Reading one face of a DNA-deoxyinosine glycosylase through changes in a small binder

The surface to cover here is a patchwork of loops and helix ends, with a little strand at one edge. Much of it is small and greasy: alanines, prolines, a few valines, a leucine and an isoleucine. Scattered among these are polar serines and glutamines, and one lysine that offers a positive charge. The protein is a DNA-deoxyinosine glycosylase from Lentisphaerota, and the binder is an 82-residue bundle of helices. The structures discussed below, and the verdicts on binding drawn from their interfaces, are all computed; nothing has been measured in a laboratory.

The target chain reads: MVLVTHAFQPVYDADSRILILGTMPSPQSVKHGFYYSHPQNRFWPLLSALFHEPLPQTPEEKTALVLKHHLALWDVLAQCEINGAADASIRKPVPNDFTRVLHDTRIERIYTTGKAAHTLFQKHIASVIGRNAIYLPSTSPANQALYPWEKLLAAWQALLA

The starting binder reads: QNYPDGSPEAKKFAKKIFKEFLKLAKEKDKELEILVKAKYKAYKSGKISFETYLWWIIDLAWDELGGLPAFALEVYEYYANQ

Predicted starting complex, target first:
Amino acid sequence: MVLVTHAFQPVYDADSRILILGTMPSPQSVKHGFYYSHPQNRFWPLLSALFHEPLPQTPEEKTALVLKHHLALWDVLAQCEINGAADASIRKPVPNDFTRVLHDTRIERIYTTGKAAHTLFQKHIASVIGRNAIYLPSTSPANQALYPWEKLLAAWQALLA
Amino acid sequence: QNYPDGSPEAKKFAKKIFKEFLKLAKEKDKELEILVKAKYKAYKSGKISFETYLWWIIDLAWDELGGLPAFALEVYEYYANQ
Repeated sequence: MVLVTHAFQPVYDADSRILILGTMPSPQSVKHGFYYSHPQNRFWPLLSALFHEPLPQTPEEKTALVLKHHLALWDVLAQCEINGAADASIRKPVPNDFTRVLHDTRIERIYTTGKAAHTLFQKHIASVIGRNAIYLPSTSPANQALYPWEKLLAAWQALLA
Repeated sequence: QNYPDGSPEAKKFAKKIFKEFLKLAKEKDKELEILVKAKYKAYKSGKISFETYLWWIIDLAWDELGGLPAFALEVYEYYANQ
């Protein structure tokens, strides 16, 4: 059994309008010190392309890009237990508390990236806050067979609406 | 466990992960099955290293299953402690 706790603070300011949620930071993001920071993750190249920005390198540059375009970053879970059972199951998911982020911002749209984040959000959070999330495909390179770059970019155009 | 890229141990472990994840993917959905097959093919063909294959497996489990099944937990614990 492994206890996993969310390693990062949410990224937002008062002008954030769009909240983007994964499940939890992957071990590689934690190792590299910021959201989606594995060098092969397509998240930052994708935002650079969508918003016509230089590819950010540091956590400070990534934060600046997010806030400049009125985005917010967090994840669905604050904590969970992972059991080595045969089937893939998260035991005892502890959702993040979205009260402060929603109170302190102007979030009008919530996106979940990946099927797990979407399922967990709709199950544990949507009814509590009275808001649904919109699904987006994962930016992980593991998703390339279904979402090559052009298809991924097309799906993520939703951020520009 | 130590799994140097190209070693018999790494190849055996990658095949074990593939078989176990494929079984689970067939129970879940066709899209996950496609992704699991694609990642193993990339590893087998030499396009990605063993370490990259393992990270992609963790990403798939995290993003698509919402958890780390037993075959992925060993990988998670190894890399989380690096």

In the starting model, the binder's helices 2 and 3 do much of the work. On helix 2, I34 and L35 pack on the target's L146, and E31 forms a salt bridge with the target's K115, as does D29 in the loop just before. On helix 3, W55 packs on the target's P27 and Q28, W56 on P141 and A142, and W62 on V4, M24 and I82, while D59 and D63 hydrogen-bond to S140 and S138. Helix 4 adds Y76, over the target's V4 and P27. Each step below changes the running best, which at first is this starting design.

What's L60M + L65M + E77Y likely to do to binding? Likely diminish it, and by a lot, so the starting design remains the running best. In the binder, L60 packs on the target's A142, L65 on A88 and E77 on V2. The new side chains have no reliable modelled position, so their contacts can't be read. Leucine and methionine are both greasy, so polarity alone doesn't account for the predicted loss, and the three mutations can't be separated here.

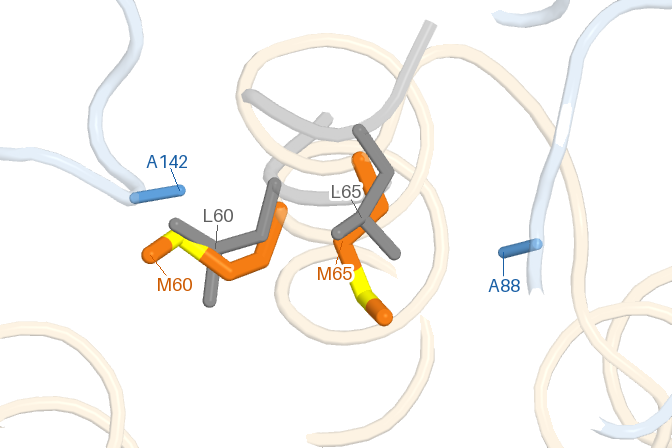
Close-up of L60M and L65M near the target's A88 and A142, with the old side chains gray, the new ones orange and the target's residues blue. Throughout, dashed lines are the polar contacts of just the one model drawn; the discussion ignores those that don't recur across predictions.

How's binding affected by E31W + W56M + E64D? Negatively, by prediction, and the running best stays put. Before the change, the binder's E31 pairs with the target's K115 and packs on L146, W56 hydrogen-bonds to Q40 and packs on P141 and A142, and E64 packs on K115. The model can't place the replacements with confidence. One plausible factor is charge: tryptophan can't form the salt bridge that E31 makes with a lysine.

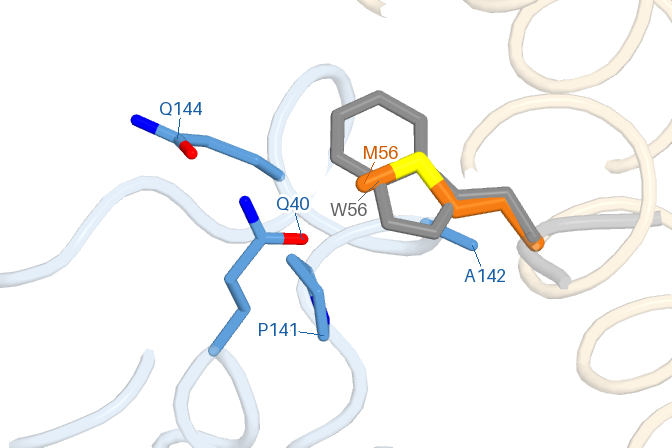
Close-up of W56M with the target's Q40, P141, A142 and Q144.

Describe how the D29N + K39R variant binds the target compared with the running best. It is predicted to bind far more weakly, so it isn't carried forward. The binder's D29 has a salt bridge with the target's K115, while the side chain of K39 hydrogen-bonds to the backbone of P141 and packs on A142. Where the new side chains settle is uncertain. Asparagine is neutral, so losing the charge opposite K115 may contribute, though the pair doesn't show how much belongs to K39R.

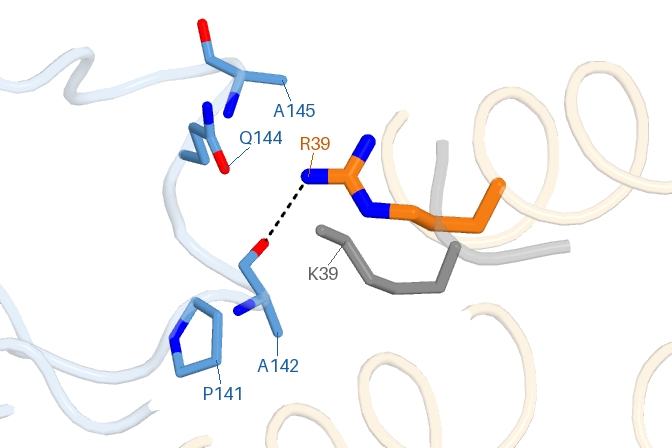
Close-up of K39R with the target's P141, A142, Q144 and A145.

Claim: the D29P variant and the running best bind the target about equally. True or false? False; the variant is predicted to bind worse, and the running best is kept. This mutation stands alone, which makes it easier to read. The salt bridge from D29 to the target's K115 shrinks to a glancing touch from P29. Proline carries no charge, so the lost attraction to the lysine is a likely reason.

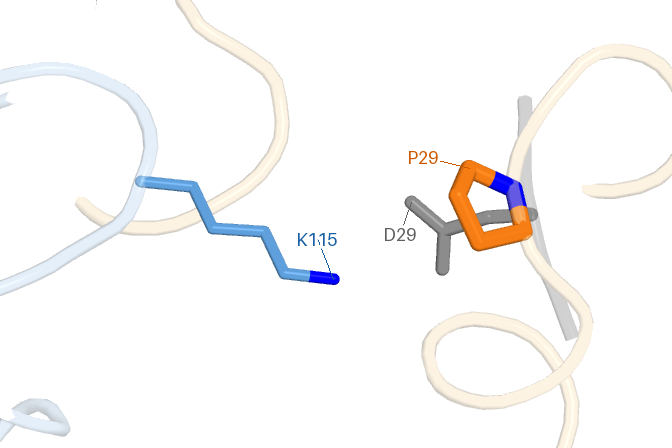
Close-up of D29P beside the target's K115.

Which direction does binding move with L60M? Downward, and far, in the prediction; the running best is unchanged. L60 sits on helix 3 and packs on the target's A142. M60 has no dependable modelled position, so its contact with that alanine is unknown. Both side chains are greasy and similar in size, and the contacts don't explain so large a drop. What the step does show is that this position is predicted to be sensitive even to a mild swap.

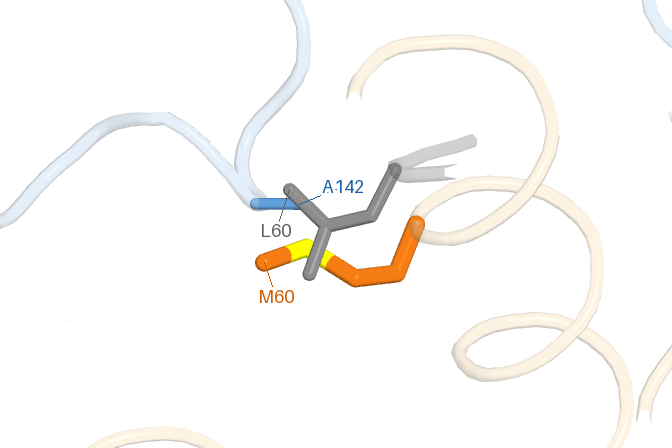
Close-up of L60M beside the target's A142.

What's A42K + I58L + A70S likely to do to binding? Likely enhance it, and this variant becomes the running best. On helix 2, A42 has no steady contact with the target, while K42 lightly brushes Q144. On helix 3, L58 packs on the target's P27 just as I58 did. On helix 4, S70 still packs on G84 but no longer shows the backbone hydrogen bond with A85. These small shifts don't explain the predicted gain, and nothing here tells which mutation matters most.

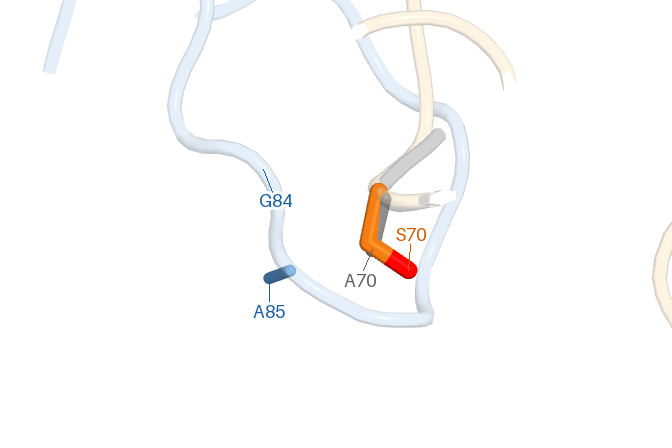
Close-up of A70S with the target's G84 and A85.

How's binding affected by E31L + L60I? Very negatively, the prediction says, and the running best stays as it was. The binder's E31 has been bridging to the target's K115 and packing on L146, with L60 over A142. Neither new side chain can be located with confidence. Leucine could still offer grease to L146 but no charge to K115, which may be part of the cost; the change at L60 may be another part.

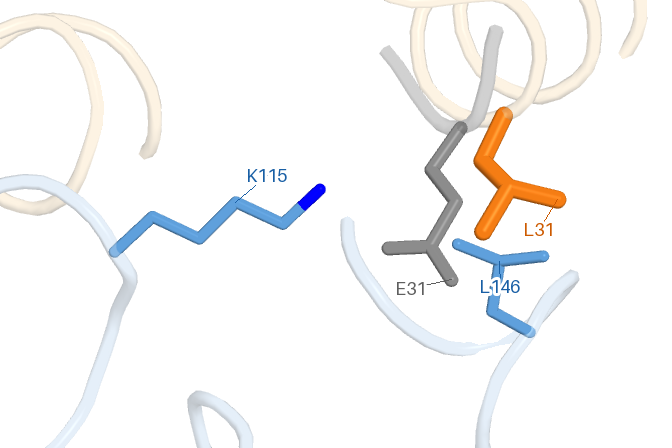
Close-up of E31L, laid onto the earlier design's pose, with the target's K115 and L146.

Describe how the L24M variant binds the target compared with the running best. It is expected to bind more weakly, so L24 is retained. This residue lies on helix 1, at the edge of the interface, where it only grazes the target's A86 and A88. M24 makes no steady contact at all. Such a small loss between two greasy side chains is a thin explanation, and the contacts leave the result largely open.

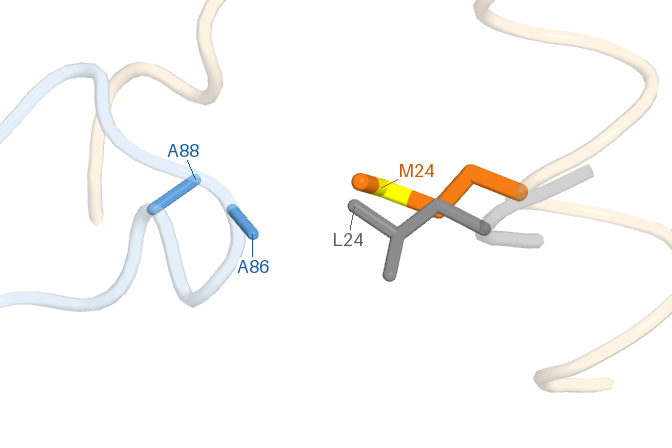
Close-up of L24M with the target's A86 and A88.

Claim: the K39E + T52D variant and the running best bind the target about equally. True or false? False; the variant is predicted to bind better, and it becomes the running best. That is surprising on contacts alone. K39 gives up its hydrogen bond to the backbone of the target's P141 and its packing on A142, and E39 only skims those two residues. D52, like T52, lightly touches Q40. Nearby, the binder's W55 now packs on the target's P27 and K31, and W56 takes over from W55 in packing on H38. The contacts don't settle the cause, and the two mutations share the credit.

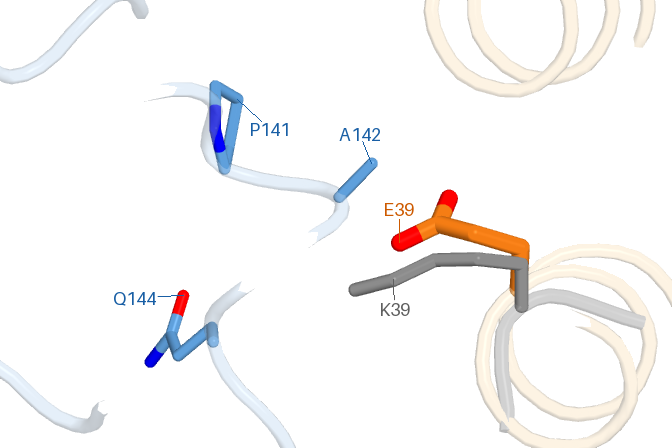
Close-up of K39E with the target's P141, A142 and Q144.

Which direction does binding move with I34L + L65V? Downward, by prediction, and the running best holds. On helix 2, the binder's I34 packs on the target's L146, whereas L34 packs on A145 instead. On helix 3, V65 keeps a faint touch on A116 but loses the one L65 had on A88. Elsewhere, D59 loses its hydrogen bond to S26. Trading a large greasy partner for a small one may weaken the packing, though the pair isn't separated.

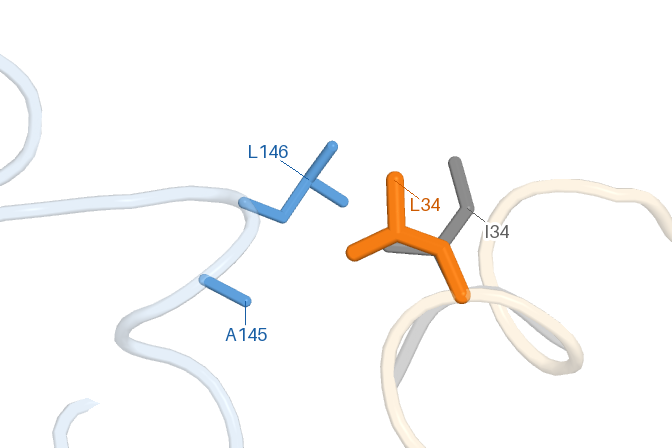
Close-up of I34L with the target's A145 and L146.

What's I34Y + G66Q + Y76W likely to do to binding? Likely diminish it severely, so the running best isn't replaced. In the binder, I34 packs on the target's L146, G66 shares a backbone-to-backbone hydrogen bond with I90, and Y76 packs on V2 and P27. The modelled positions of all three replacements are too uncertain to read. Each is bulkier than, or as bulky as, most side chains, so crowding is a possible reason, but no single mutation can be blamed.

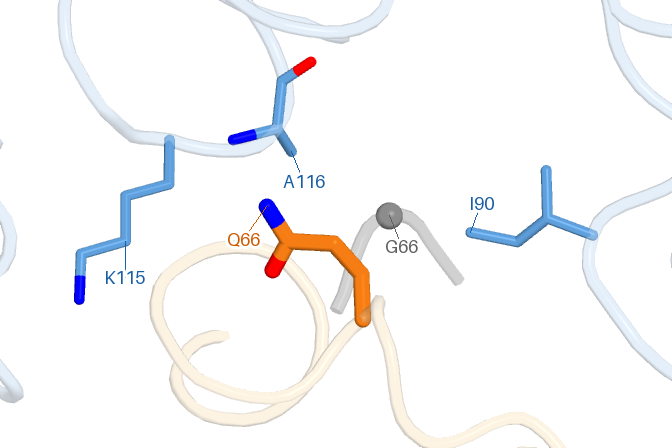
Close-up of G66Q with the target's I90, K115 and A116.

How's binding affected by E31F + D59Y + Y76L? Very negatively, in the prediction, and the running best carries on. Three established contacts are at stake: the binder's E31 with the target's K115 and L146, D59 hydrogen-bonded to S26 and S140, and Y76 packed on V2 and P27. The new side chains can't be placed reliably. Two acids are lost at once, one of them opposite a lysine, and that may contribute, but the three effects remain tangled.

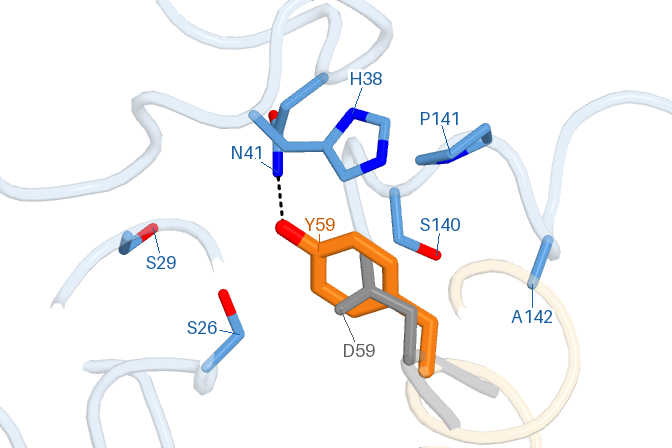
Close-up of D59Y with the target's S26, S29, H38, N41, S140, P141 and A142.

Describe how the E39I variant binds the target compared with the running best. It is predicted to bind more tightly, and it becomes the running best. Where E39 merely skimmed the target's P141 and A142, I39 packs on A142. Around it, the binder's D52 gains a hydrogen bond to Q40, W56 gains packing on A142, and S70 gains a backbone-to-backbone hydrogen bond with G84. In exchange, W56 loses its packing on H38 and Q40, and D59 its hydrogen bond to S26. A greasy side chain suits an alanine better than a charged one does, which probably helps.

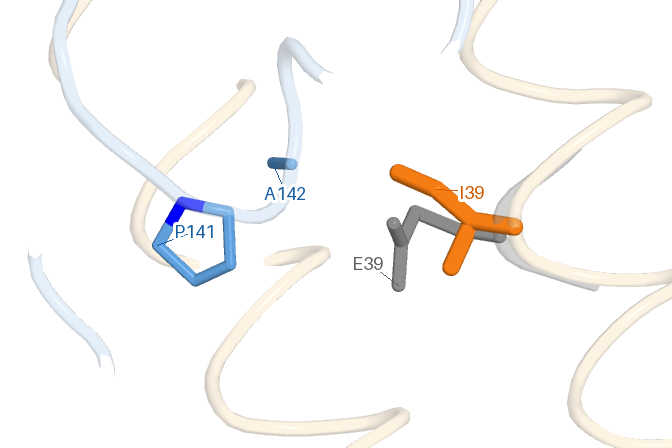
Close-up of E39I with the target's P141 and A142.

Claim: the L24I + K28R + L65F variant and the running best bind the target about equally. True or false? True, about equally, as far as the prediction can tell, so the running best stays. All three old side chains touch the target only lightly: L24 at A86 and A88, K28 at D87, L65 at A116. None of the new ones holds a steady contact, and the binder's P69 also stops packing on A88. Contacts this faint may simply contribute little, at least in this combination.

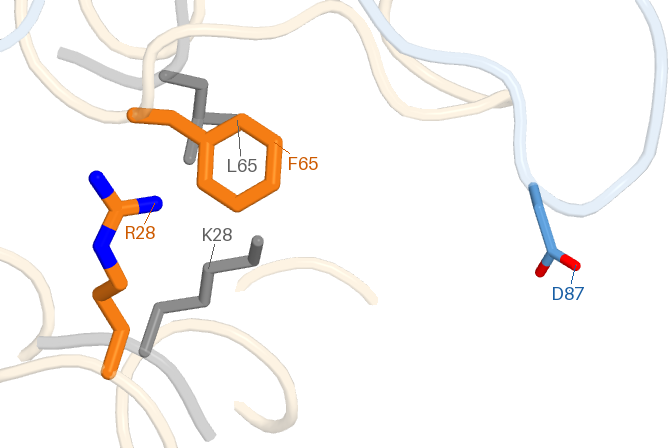
Close-up of K28R and L65F with the target's D87.

Which direction does binding move with E31M + W55S? Nowhere; it is predicted to stay flat, and the running best is kept. M31 loses the salt bridge to the target's K115 but still packs on L146. S55 gives up W55's packing on P27 and only grazes Q28 and H38. The binder's W62 also loses packing on S26 and P27, and E64 on K115. Against that, W56 gains packing on Q40 and Q144, and L73 on G84. Perhaps these gains offset the losses.

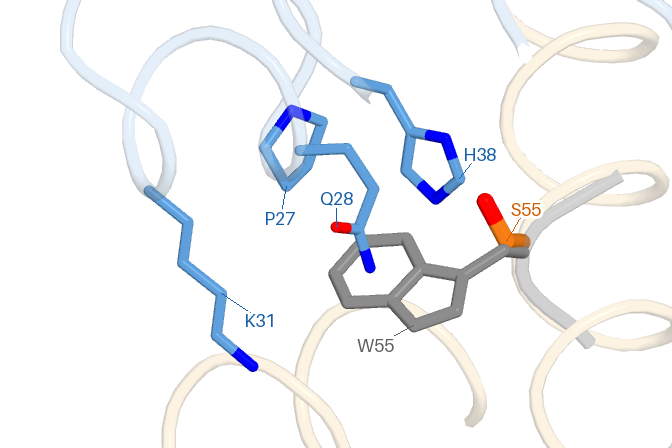
Close-up of W55S with the target's P27, Q28, K31 and H38.

The best design overall is therefore the one reached with E39I. It differs from the start by K39I, A42K, T52D, I58L and A70S, and is predicted to bind far better than the starting design, through an interface modelled with confidence.

The final binder reads: QNYPDGSPEAKKFAKKIFKEFLKLAKEKDKELEILVKAIYKKYKSGKISFEDYLWWILDLAWDELGGLPSFALEVYEYYANQ

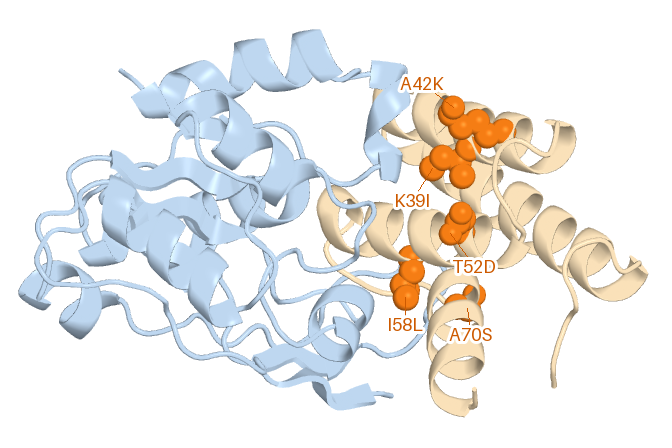
The whole final complex, with the target pale blue, the binder pale orange and the side chains that differ from the start shown as orange spheres.

So what does this target want from a binder, as far as the predictions go? Opposite the target's K115, they favor an acid at position 29: proline alone there is predicted to weaken binding. An acid at 31 also pairs with K115, but the case is softer, since E31M came out level alongside W55S.

Over the target's A142, they favor leucine at 60, where methionine alone is costly, and isoleucine at 39, which beats glutamate. At 34, isoleucine on L146 looks worth keeping, though its replacements never came alone.

Along helix 3, W56, W62, D59 and D63 carry much of the modelled contact with the target's M24, Q40, S138, S140 and P141. W62 and D63 were never changed, and W56 and D59 only in company, so keeping them is a sensible default, not a tested rule. W55 may be more replaceable than its packing suggests. At the rim, L24 is ambiguous: methionine alone hurts, yet isoleucine in company does not.

What to avoid, then, is a neutral side chain at 29, a charged one at 39 when a greasy one can sit there, and casual swaps at 60, even between similar greasy residues.